Q: The target is shikimate kinase from Acidobacteriaceae.

Target sequence: MTATAATLEAVPEPTPARSVPSAAHHPAPAGYDRIVFTGFMGSGKSTVGALLADRLGWTFLDLDTEIERRCGLAVPQIFAQLGEAHFRRQETAALASVLGRSRIVIALGGGAPEELGNRLLLEQTPATAVVFLTAPFATLYDRCQVQAATPGATERPVLADRQKAEARFAARLKHYERIADSTLDTTALSPEATVEAVLREFSQS

Starting minibinder: MKWFYYDEEDYAFFVDDKGNVILYDYKEKKVYKQNVDDVEEAEKKLKESKEFREALAKKMKEEGEELEEVE

Co-folded model of the target and the binder:
């Protein structure tokens, strides 16, 4: 009862839905089975990730959502009931599982790169491109405040204190930069334009 | 490639399909690596036995290769 040992099965790749004209899907990036987005909250990881996956005909997965699915609790409840150390262990477990899949776009939670184990799993997994979506902190913070005002928005308690949020951003920045194979400044880019930039970056034609 | 994950209170094991066993010590924030010849046997023993996991963790911390980040 004191230890949870879990063998995580690889999730099968989804079958393509229905026939789509080949011009509707962008060719797969040469040499990569996975694209991973990192960055602070407000950077657009999930929005850009979902759009990119759609353009490629790949699966999209938000790592925090996967952790919630595994735990049966929303992220704030995981922290409150089970603690941050438990969340980080589940985060590492979820990351390890999804890195075994192909044709997948993964959005990391903003804190995932703080864990050494997560950074080394990303480094040790071949055919994996890590893209850091960045913007000035003020831009990211303003985006999050607008999102939080939207009905049905996910609670983000760290955003209630701007000073703490900025310190967290500063502490995390080095980890985003360290793991990134590519960095894209999204300050002046729509999500669609960001997807186009990612596709250009990883085309080898 | 897959990672198979086995967790204890203070550390976790990951085993890939090429025989790499990685130990992450959550408390010390250190990573150790050791290769094994038989992935299926290693996975089975890691899954089935807390004593095996504890003994392997001790062995890897004493004898295994400590991984460092590339700068």
């Amino acid at each position: 009862m004191t230890a949870t040992a879990a063998t995580l099965e690889a999730v099968p790749e989804p079958t393509p839905a229905r026939s789509v004209p080949s011009a509707a899907h962008h060719p797969a990036p040469a040499g990569y089975d996975r694209i991973v987005f990192t960055g602070f909250m407000g950077s657009g990881k999930s929005t850009v990730g979902a759009l990119l996956a759609d353009r490629l005909g790949w699966t999209f997965l938000d790592l925090d959502t996967e952790i919630e699915r595994r735990c049966g609790l929303a992220v704030p409840q995981i922290f409150a009931q089970l603690g941050e150390a438990h969340f980080r262990r589940q985060e590492t477990a979820a990351l390890a599982s999804v890195l075994g899949r192909s044709r997948i776009v993964i959005a990391l939670g903003g804190g995932a790169p703080e864990e050494l184990g997560n950074r080394l799993l990303l480094e040790q997994t071949p055919a994996t491109a890590v893209v850091f979506l960045t913007a000035p902190f003020a831009t990211l913070y303003d985006r999050c405040q607008v999102q939080a005002a939207t009905p049905g928005a996910t609670e983000r308690p760290v955003l209630a204190d701007r000073q703490k949020a900025e310190a967290r951003f500063a502490a995390r920045l080095k980890h985003y930069e360290r793991i990134a194979d590519s960095t894209l400044d999204t300050t002046a880019l729509s999500p669609e334009a960001t997807v186009e930039a990612v596709l250009r970056e990883f085309s080898q034609s | 490639m897959k990672w198979f994950y086995y967790d204890e209170e203070d550390y976790a094991f990951f085993v890939d399909d090429k025989g790499n066993v990685i130990l992450y010590d959550y408390k010390e924030k250190k990573v150790y690596k050791q290769n094994v010849d038989d992935v299926e046997e290693a996975e089975k023993k890691l899954k089935e036995s807390k004593e095996f996991r504890e003994a392997l963790a001790k062995k890897m911390k004493e004898e295994g290769e400590e991984l460092e980040e590339v700068e």

A: All structures and effects on binding here are a model's predictions, plausible perhaps, but not measured.

Q: The first trial changes the binder's aspartate 16 to asparagine, asparagine 20 to valine and glutamate 69 to aspartate. What happens?

A: The design ranks far higher and becomes the baseline. In a binder loop, the shorter Asp69 keeps the salt bridges to target Arg119 and Arg178, while nearby Leu67 and Val70 gain packing against target Leu120 and Arg119, respectively. Strand positions 16 and 20 make no lasting target contact before or after. A shorter acid may draw the loop closer, but no single replacement can take the credit.

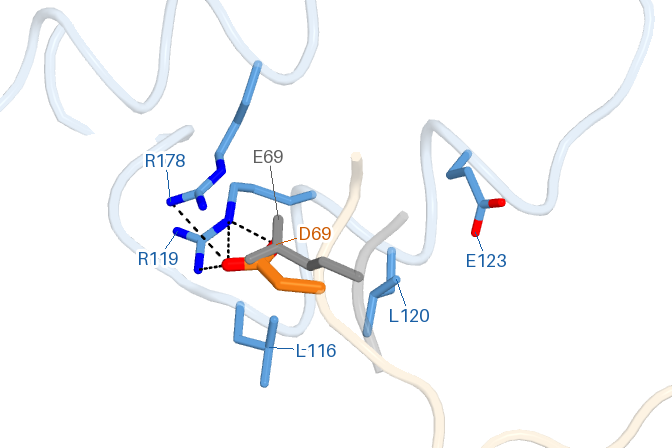
Glutamate 69 to aspartate, with the old side chain gray, the new one orange, and target residues including Leu116, Arg119 and Arg178 blue. These views use one predicted model apiece and draw its polar contacts as dashes; a bond that most other predictions lack is treated as absent in the text.

Q: What about leucine 67 to glycine, with aspartate 69 to glutamate?

A: This pair is expected to reduce affinity greatly, so the baseline stays. Glycine has no side chain to replace leucine's packing on target Leu120 and Gln124. The binder shifts, and its Glu69 pairs with target Arg119 but misses Arg178. Either replacement could be responsible.

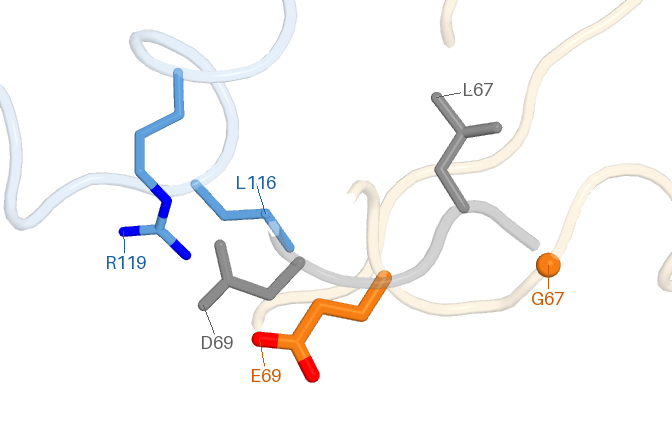
Leucine 67 to glycine and aspartate 69 to glutamate near target Leu116 and Arg119, with the old binder overlaid on the new pose.

Q: How does glutamate 71 to aspartate fare?

A: It is predicted to be tolerated, without a gain, and is not kept. Either acid at the binder's tip only grazes target Arg178, which may be why length matters little.

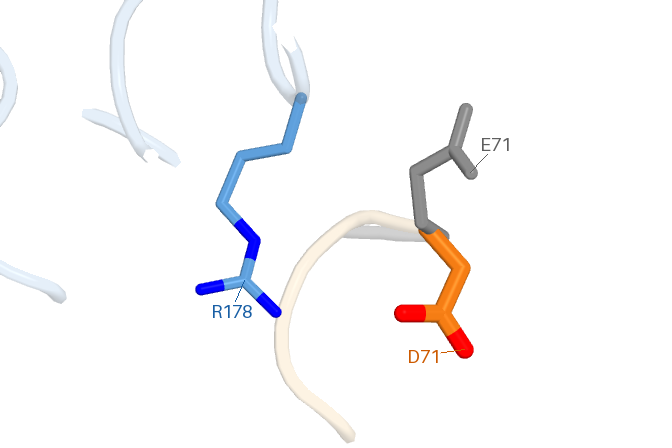
Glutamate 71 to aspartate beside target Arg178.

Q: And leucine 67 to glutamate?

A: It ranks lower and is dropped. Glutamate still lies against target Leu120 and trades Gln124 for Leu116, but placing a charge beside these leucines is probably unfavorable. The binder also loses the salt bridge from its Lys29 to target Glu115 and the hydrogen bond from its Lys33 to target Gln124.

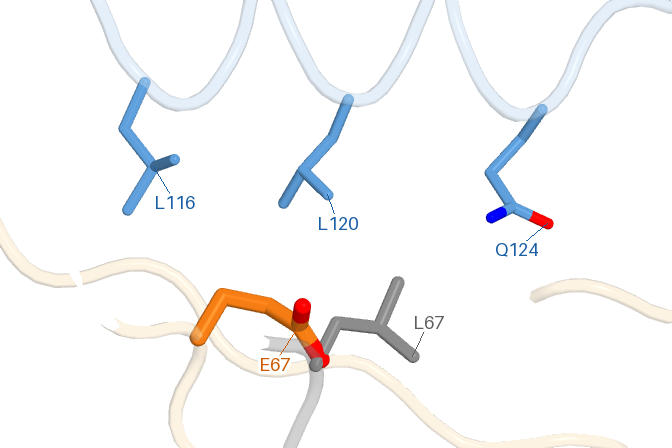
Leucine 67 to glutamate among target Leu116, Leu120 and Gln124.

Q: What comes of tyrosine 5 to phenylalanine, glutamate 9 to lysine and aspartate 69 to leucine?

A: Together they are predicted to be very damaging, and none is kept. In the baseline, binder Tyr5 rests on target Ala93, and binder Glu9 makes a backbone hydrogen bond to target Arg89. The variant cannot be placed reliably, so its contacts are unknown. Leucine cannot form aspartate's salt bridges, which is one plausible cause.

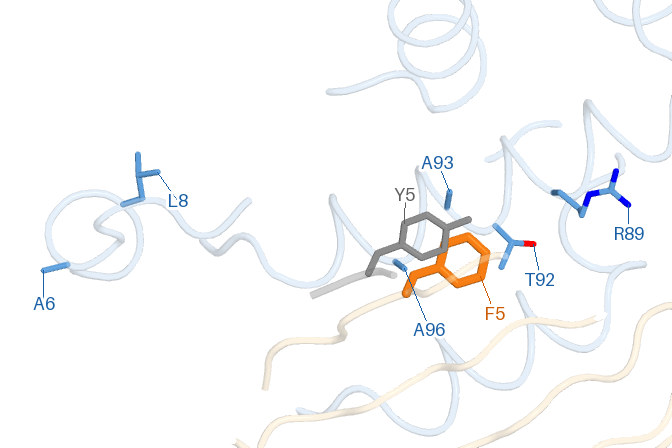
Tyrosine 5 to phenylalanine, with target residues including Arg89, Thr92, Ala93 and Ala96.

Q: What about phenylalanine 4 to methionine and glutamate 68 to asparagine?

A: The design ranks about level with the baseline, which stands. Binder position 4, on the first strand, has no stable target contact with either side chain, and loop position 68 only brushes target Leu120 in both versions.

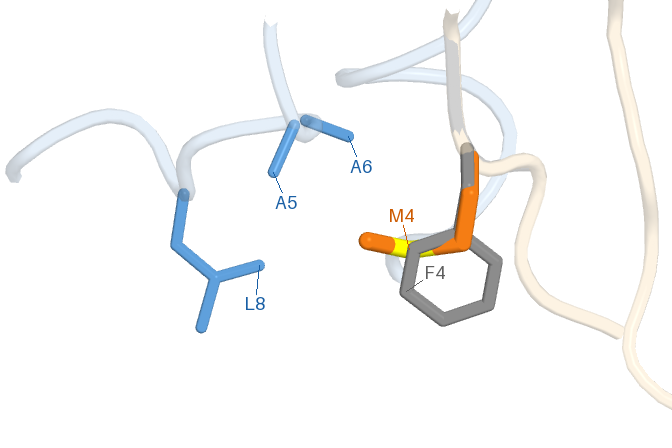
Phenylalanine 4 to methionine, with target Ala5, Ala6 and Leu8.

Q: What does tyrosine 24 to glutamine do?

A: It is expected to leave affinity about unchanged and is not adopted. On the binder's third strand, tyrosine hydrogen-bonds to target Glu115 and lies against Gly117, whereas glutamine hardly reaches Thr92 and Gly117. New contacts may offset this and other losses: binder Asn16 and Val20 engage target Gln124, and binder Ile22 meets target Leu120.

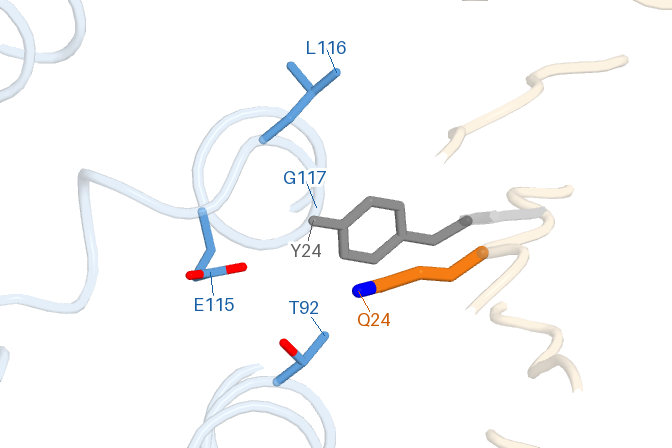
Tyrosine 24 to glutamine near target Thr92, Glu115, Leu116 and Gly117.

Q: And lysine 47 to leucine with aspartate 69 to asparagine?

A: This trial ranks far lower and is discarded. No dependable binding arrangement emerges. Binder Lys47 sits in a helix without steady target contact, so suspicion falls on position 69, where asparagine keeps aspartate's size but lacks the charge that suits target Arg119 and Arg178. An effect of the helix replacement cannot be excluded.

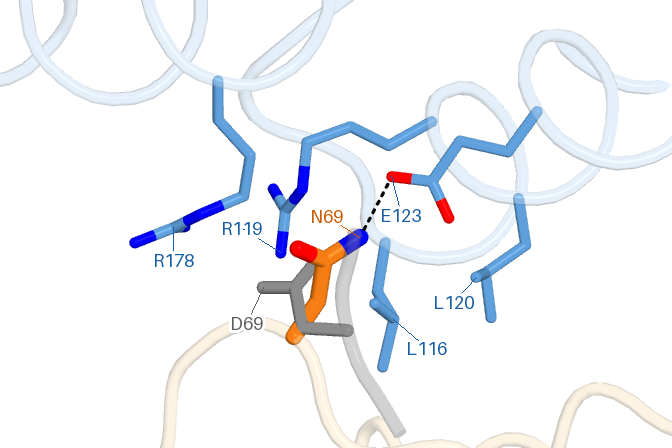
Aspartate 69 to asparagine, with target residues including Leu116, Arg119 and Arg178.

Q: How about tyrosine 26 to alanine, glutamate 68 to tyrosine and aspartate 69 to isoleucine?

A: They are expected to reduce affinity sharply, and the baseline holds. The variant's position on the target is uncertain. Alanine removes the ring that leans on target Arg89, and the other replacements strip two acids from the loop near the target's Arg119 and Arg178. These effects cannot be separated.

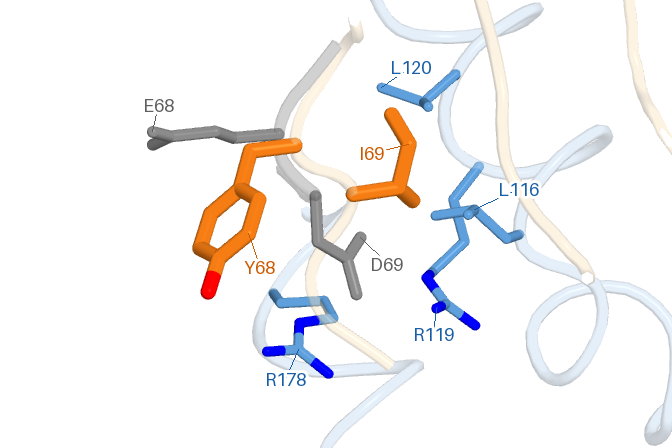
Glutamate 68 to tyrosine and aspartate 69 to isoleucine, overlaid on the earlier pose near target Leu116, Arg119, Leu120 and Arg178.

Q: What happens with tyrosine 24 to leucine?

A: It is predicted to be advantageous and joins the baseline. Leucine gives up the hydrogen bond to target Glu115 and only skims Thr92 and Gly117. The binder shifts: its Asn16 hydrogen-bonds to the backbone of target Gln124, its Val20 packs against that residue, and its Ile22 meets target Leu120. Glutamine at position 24 brings these same contacts without a gain, so they do not fully explain the result. A compact nonpolar side chain may simply suit this spot better.

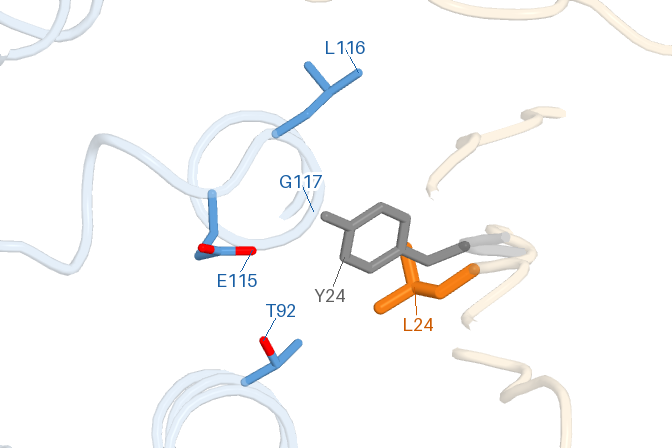
Tyrosine 24 to leucine near target Thr92, Glu115, Leu116 and Gly117.

Q: What about tryptophan 3 to phenylalanine, tyrosine 5 to phenylalanine and aspartate 69 to leucine?

A: The combination ranks far below the baseline and is set aside. Binder Trp3 nestles against target Ala96, Leu121 and Gln124 and hydrogen-bonds to Thr125. Phenylalanine is smaller and lacks the ring's donor, while leucine at 69 cannot form the salt bridge to target Arg119. With no trustworthy pose, these remain possible causes.

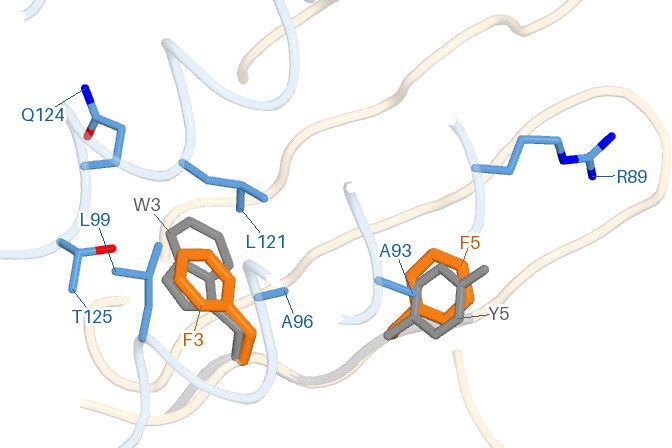
Tryptophan 3 to phenylalanine and tyrosine 5 to phenylalanine, overlaid on the earlier pose near target Ala93, Ala96, Leu121 and Thr125.

Q: And leucine 24 to aspartate with tyrosine 26 to glutamate?

A: They are predicted to be severely damaging and are not carried forward. The binder finds no convincing placement. Aspartate may bring an unpaired charge near target Thr92 and Gly117. Glutamate could in principle pair with target Arg89, but it sacrifices the ring that packs there.

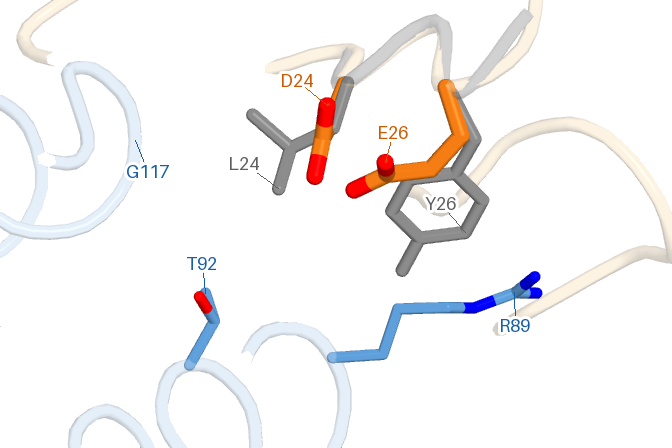
Leucine 24 to aspartate and tyrosine 26 to glutamate, overlaid on the earlier pose beside target Arg89, Thr92 and Gly117.

Q: How do phenylalanine 14 to leucine, asparagine 16 to leucine and tyrosine 26 to methionine fare?

A: They rank much lower, leaving the baseline in place. Binder Phe14, on the second strand, normally covers target Thr92, Ala96 and Leu121. This trial removes that ring, the ring against target Arg89, and the amide beside the backbone of target Gln124. Any of these could matter, and the new complex is too uncertain to say which.

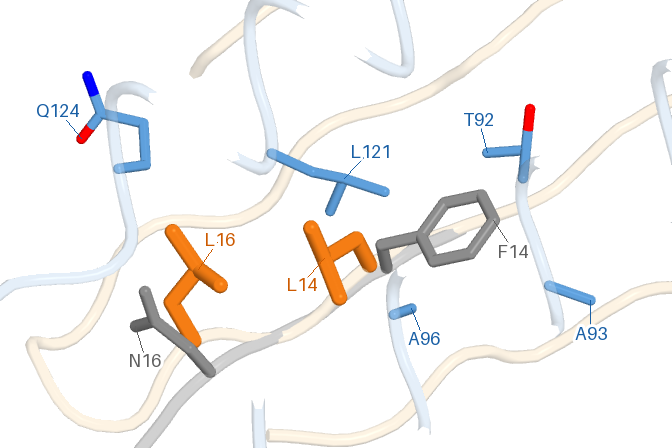
Phenylalanine 14 to leucine and asparagine 16 to leucine, overlaid on the earlier pose near target Thr92, Ala96, Leu121 and Gln124.

Q: What comes of tyrosine 5 to isoleucine and aspartate 7 to glutamate?

A: The pair is expected to enhance affinity, and both enter the baseline. On the binder's first strand, Ile5 keeps tyrosine's contact with target Ala93 and adds Ala96, while binder Leu24 settles against target Thr92. Target Arg89 loses its salt bridge with binder position 7 and its backbone hydrogen bond with binder Glu9. Better nonpolar packing plausibly outweighs those losses, though neither replacement is tested alone.

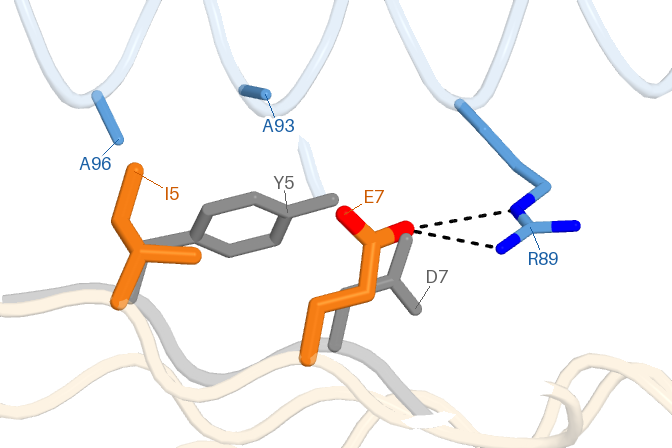
Tyrosine 5 to isoleucine and aspartate 7 to glutamate beside target Arg89, Ala93 and Ala96.

Q: What does tyrosine 26 to lysine do?

A: It is predicted to be damaging, so tyrosine stays. The ring in this binder loop lies against target Arg89, whereas lysine finds no steady partner and may be repelled by the arginine. The pose moves, and despite some new packing, binder Phe14 loses target Ala96 and binder Asn16 loses its bond to target Gln124.

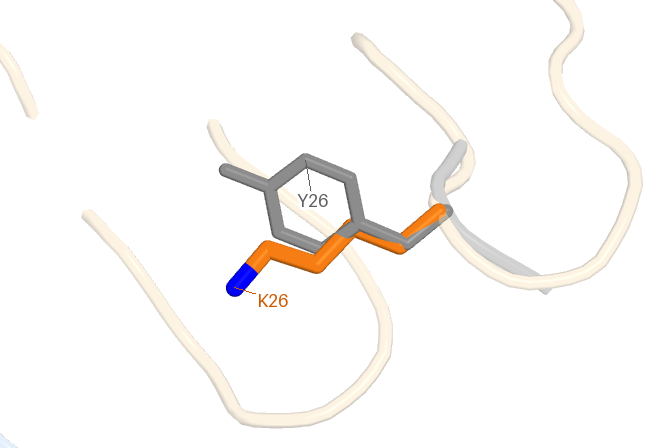
Tyrosine 26 to lysine, with the old binder overlaid on the new pose.

Q: And glutamate 41 to leucine, leucine 67 to phenylalanine and valine 70 to aspartate?

A: These are predicted to be tolerated, ranking about the same, and are not kept. Binder Phe67 preserves the packing on target Leu120 and adds Leu116, consistent with a nonpolar preference there. Before and after, binder helix position 41 has no lasting target contact, and position 70 only grazes target Arg178.

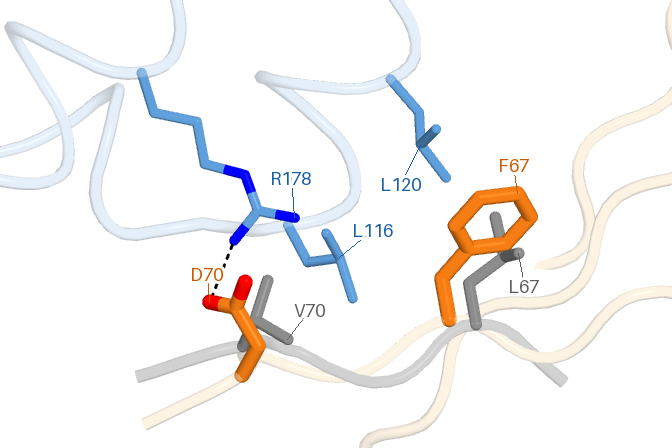
Leucine 67 to phenylalanine and valine 70 to aspartate near target Leu116, Leu120 and Arg178.

Q: Which design ranks highest overall?

A: The one carrying Ile5, Glu7, Asn16, Val20, Leu24 and Asp69. It ranks far above the start, and its interface is predicted with confidence.

Final sequence: MKWFIYEEEDYAFFVNDKGVVILLDYKEKKVYKQNVDDVEEAEKKLKESKEFREALAKKMKEEGEELEDVE

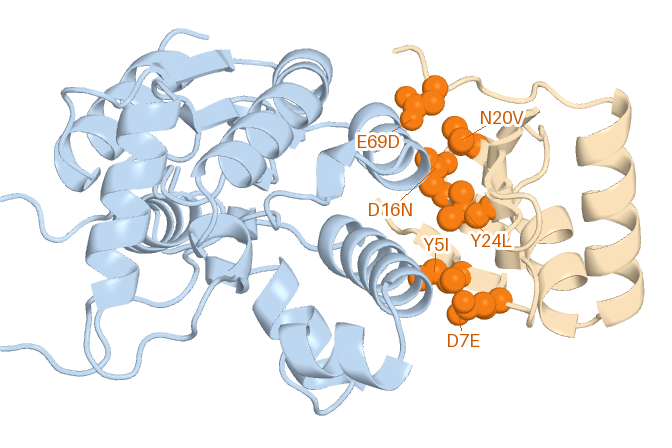
The final complex, with the target pale blue, the binder pale orange, and side chains that differ from the start as orange spheres.

Q: So what does this target want from a binder?

A: The predictions favor a largely nonpolar sheet against the target's helices. Binder Trp3, Ile5 and Phe14 cover the patch formed by target Thr92, Ala93, Ala96 and Leu121, with leucine preferred at binder position 24. The case for the two rings rests on contacts and combined replacements only. Binder Ile22, Val31 and a nonpolar residue at 67 cover target Leu116 and Leu120, while binder Asn16 and Val20 hold target Gln124.

In the binder's loops, the predictions favor tyrosine at 26 against target Arg89 and aspartate at 69 opposite target Arg119. Every trial replacing that aspartate ranks far lower, though each includes other replacements. They disfavor lysine at 26, glutamate at 67, and acids at 24 and 26 together.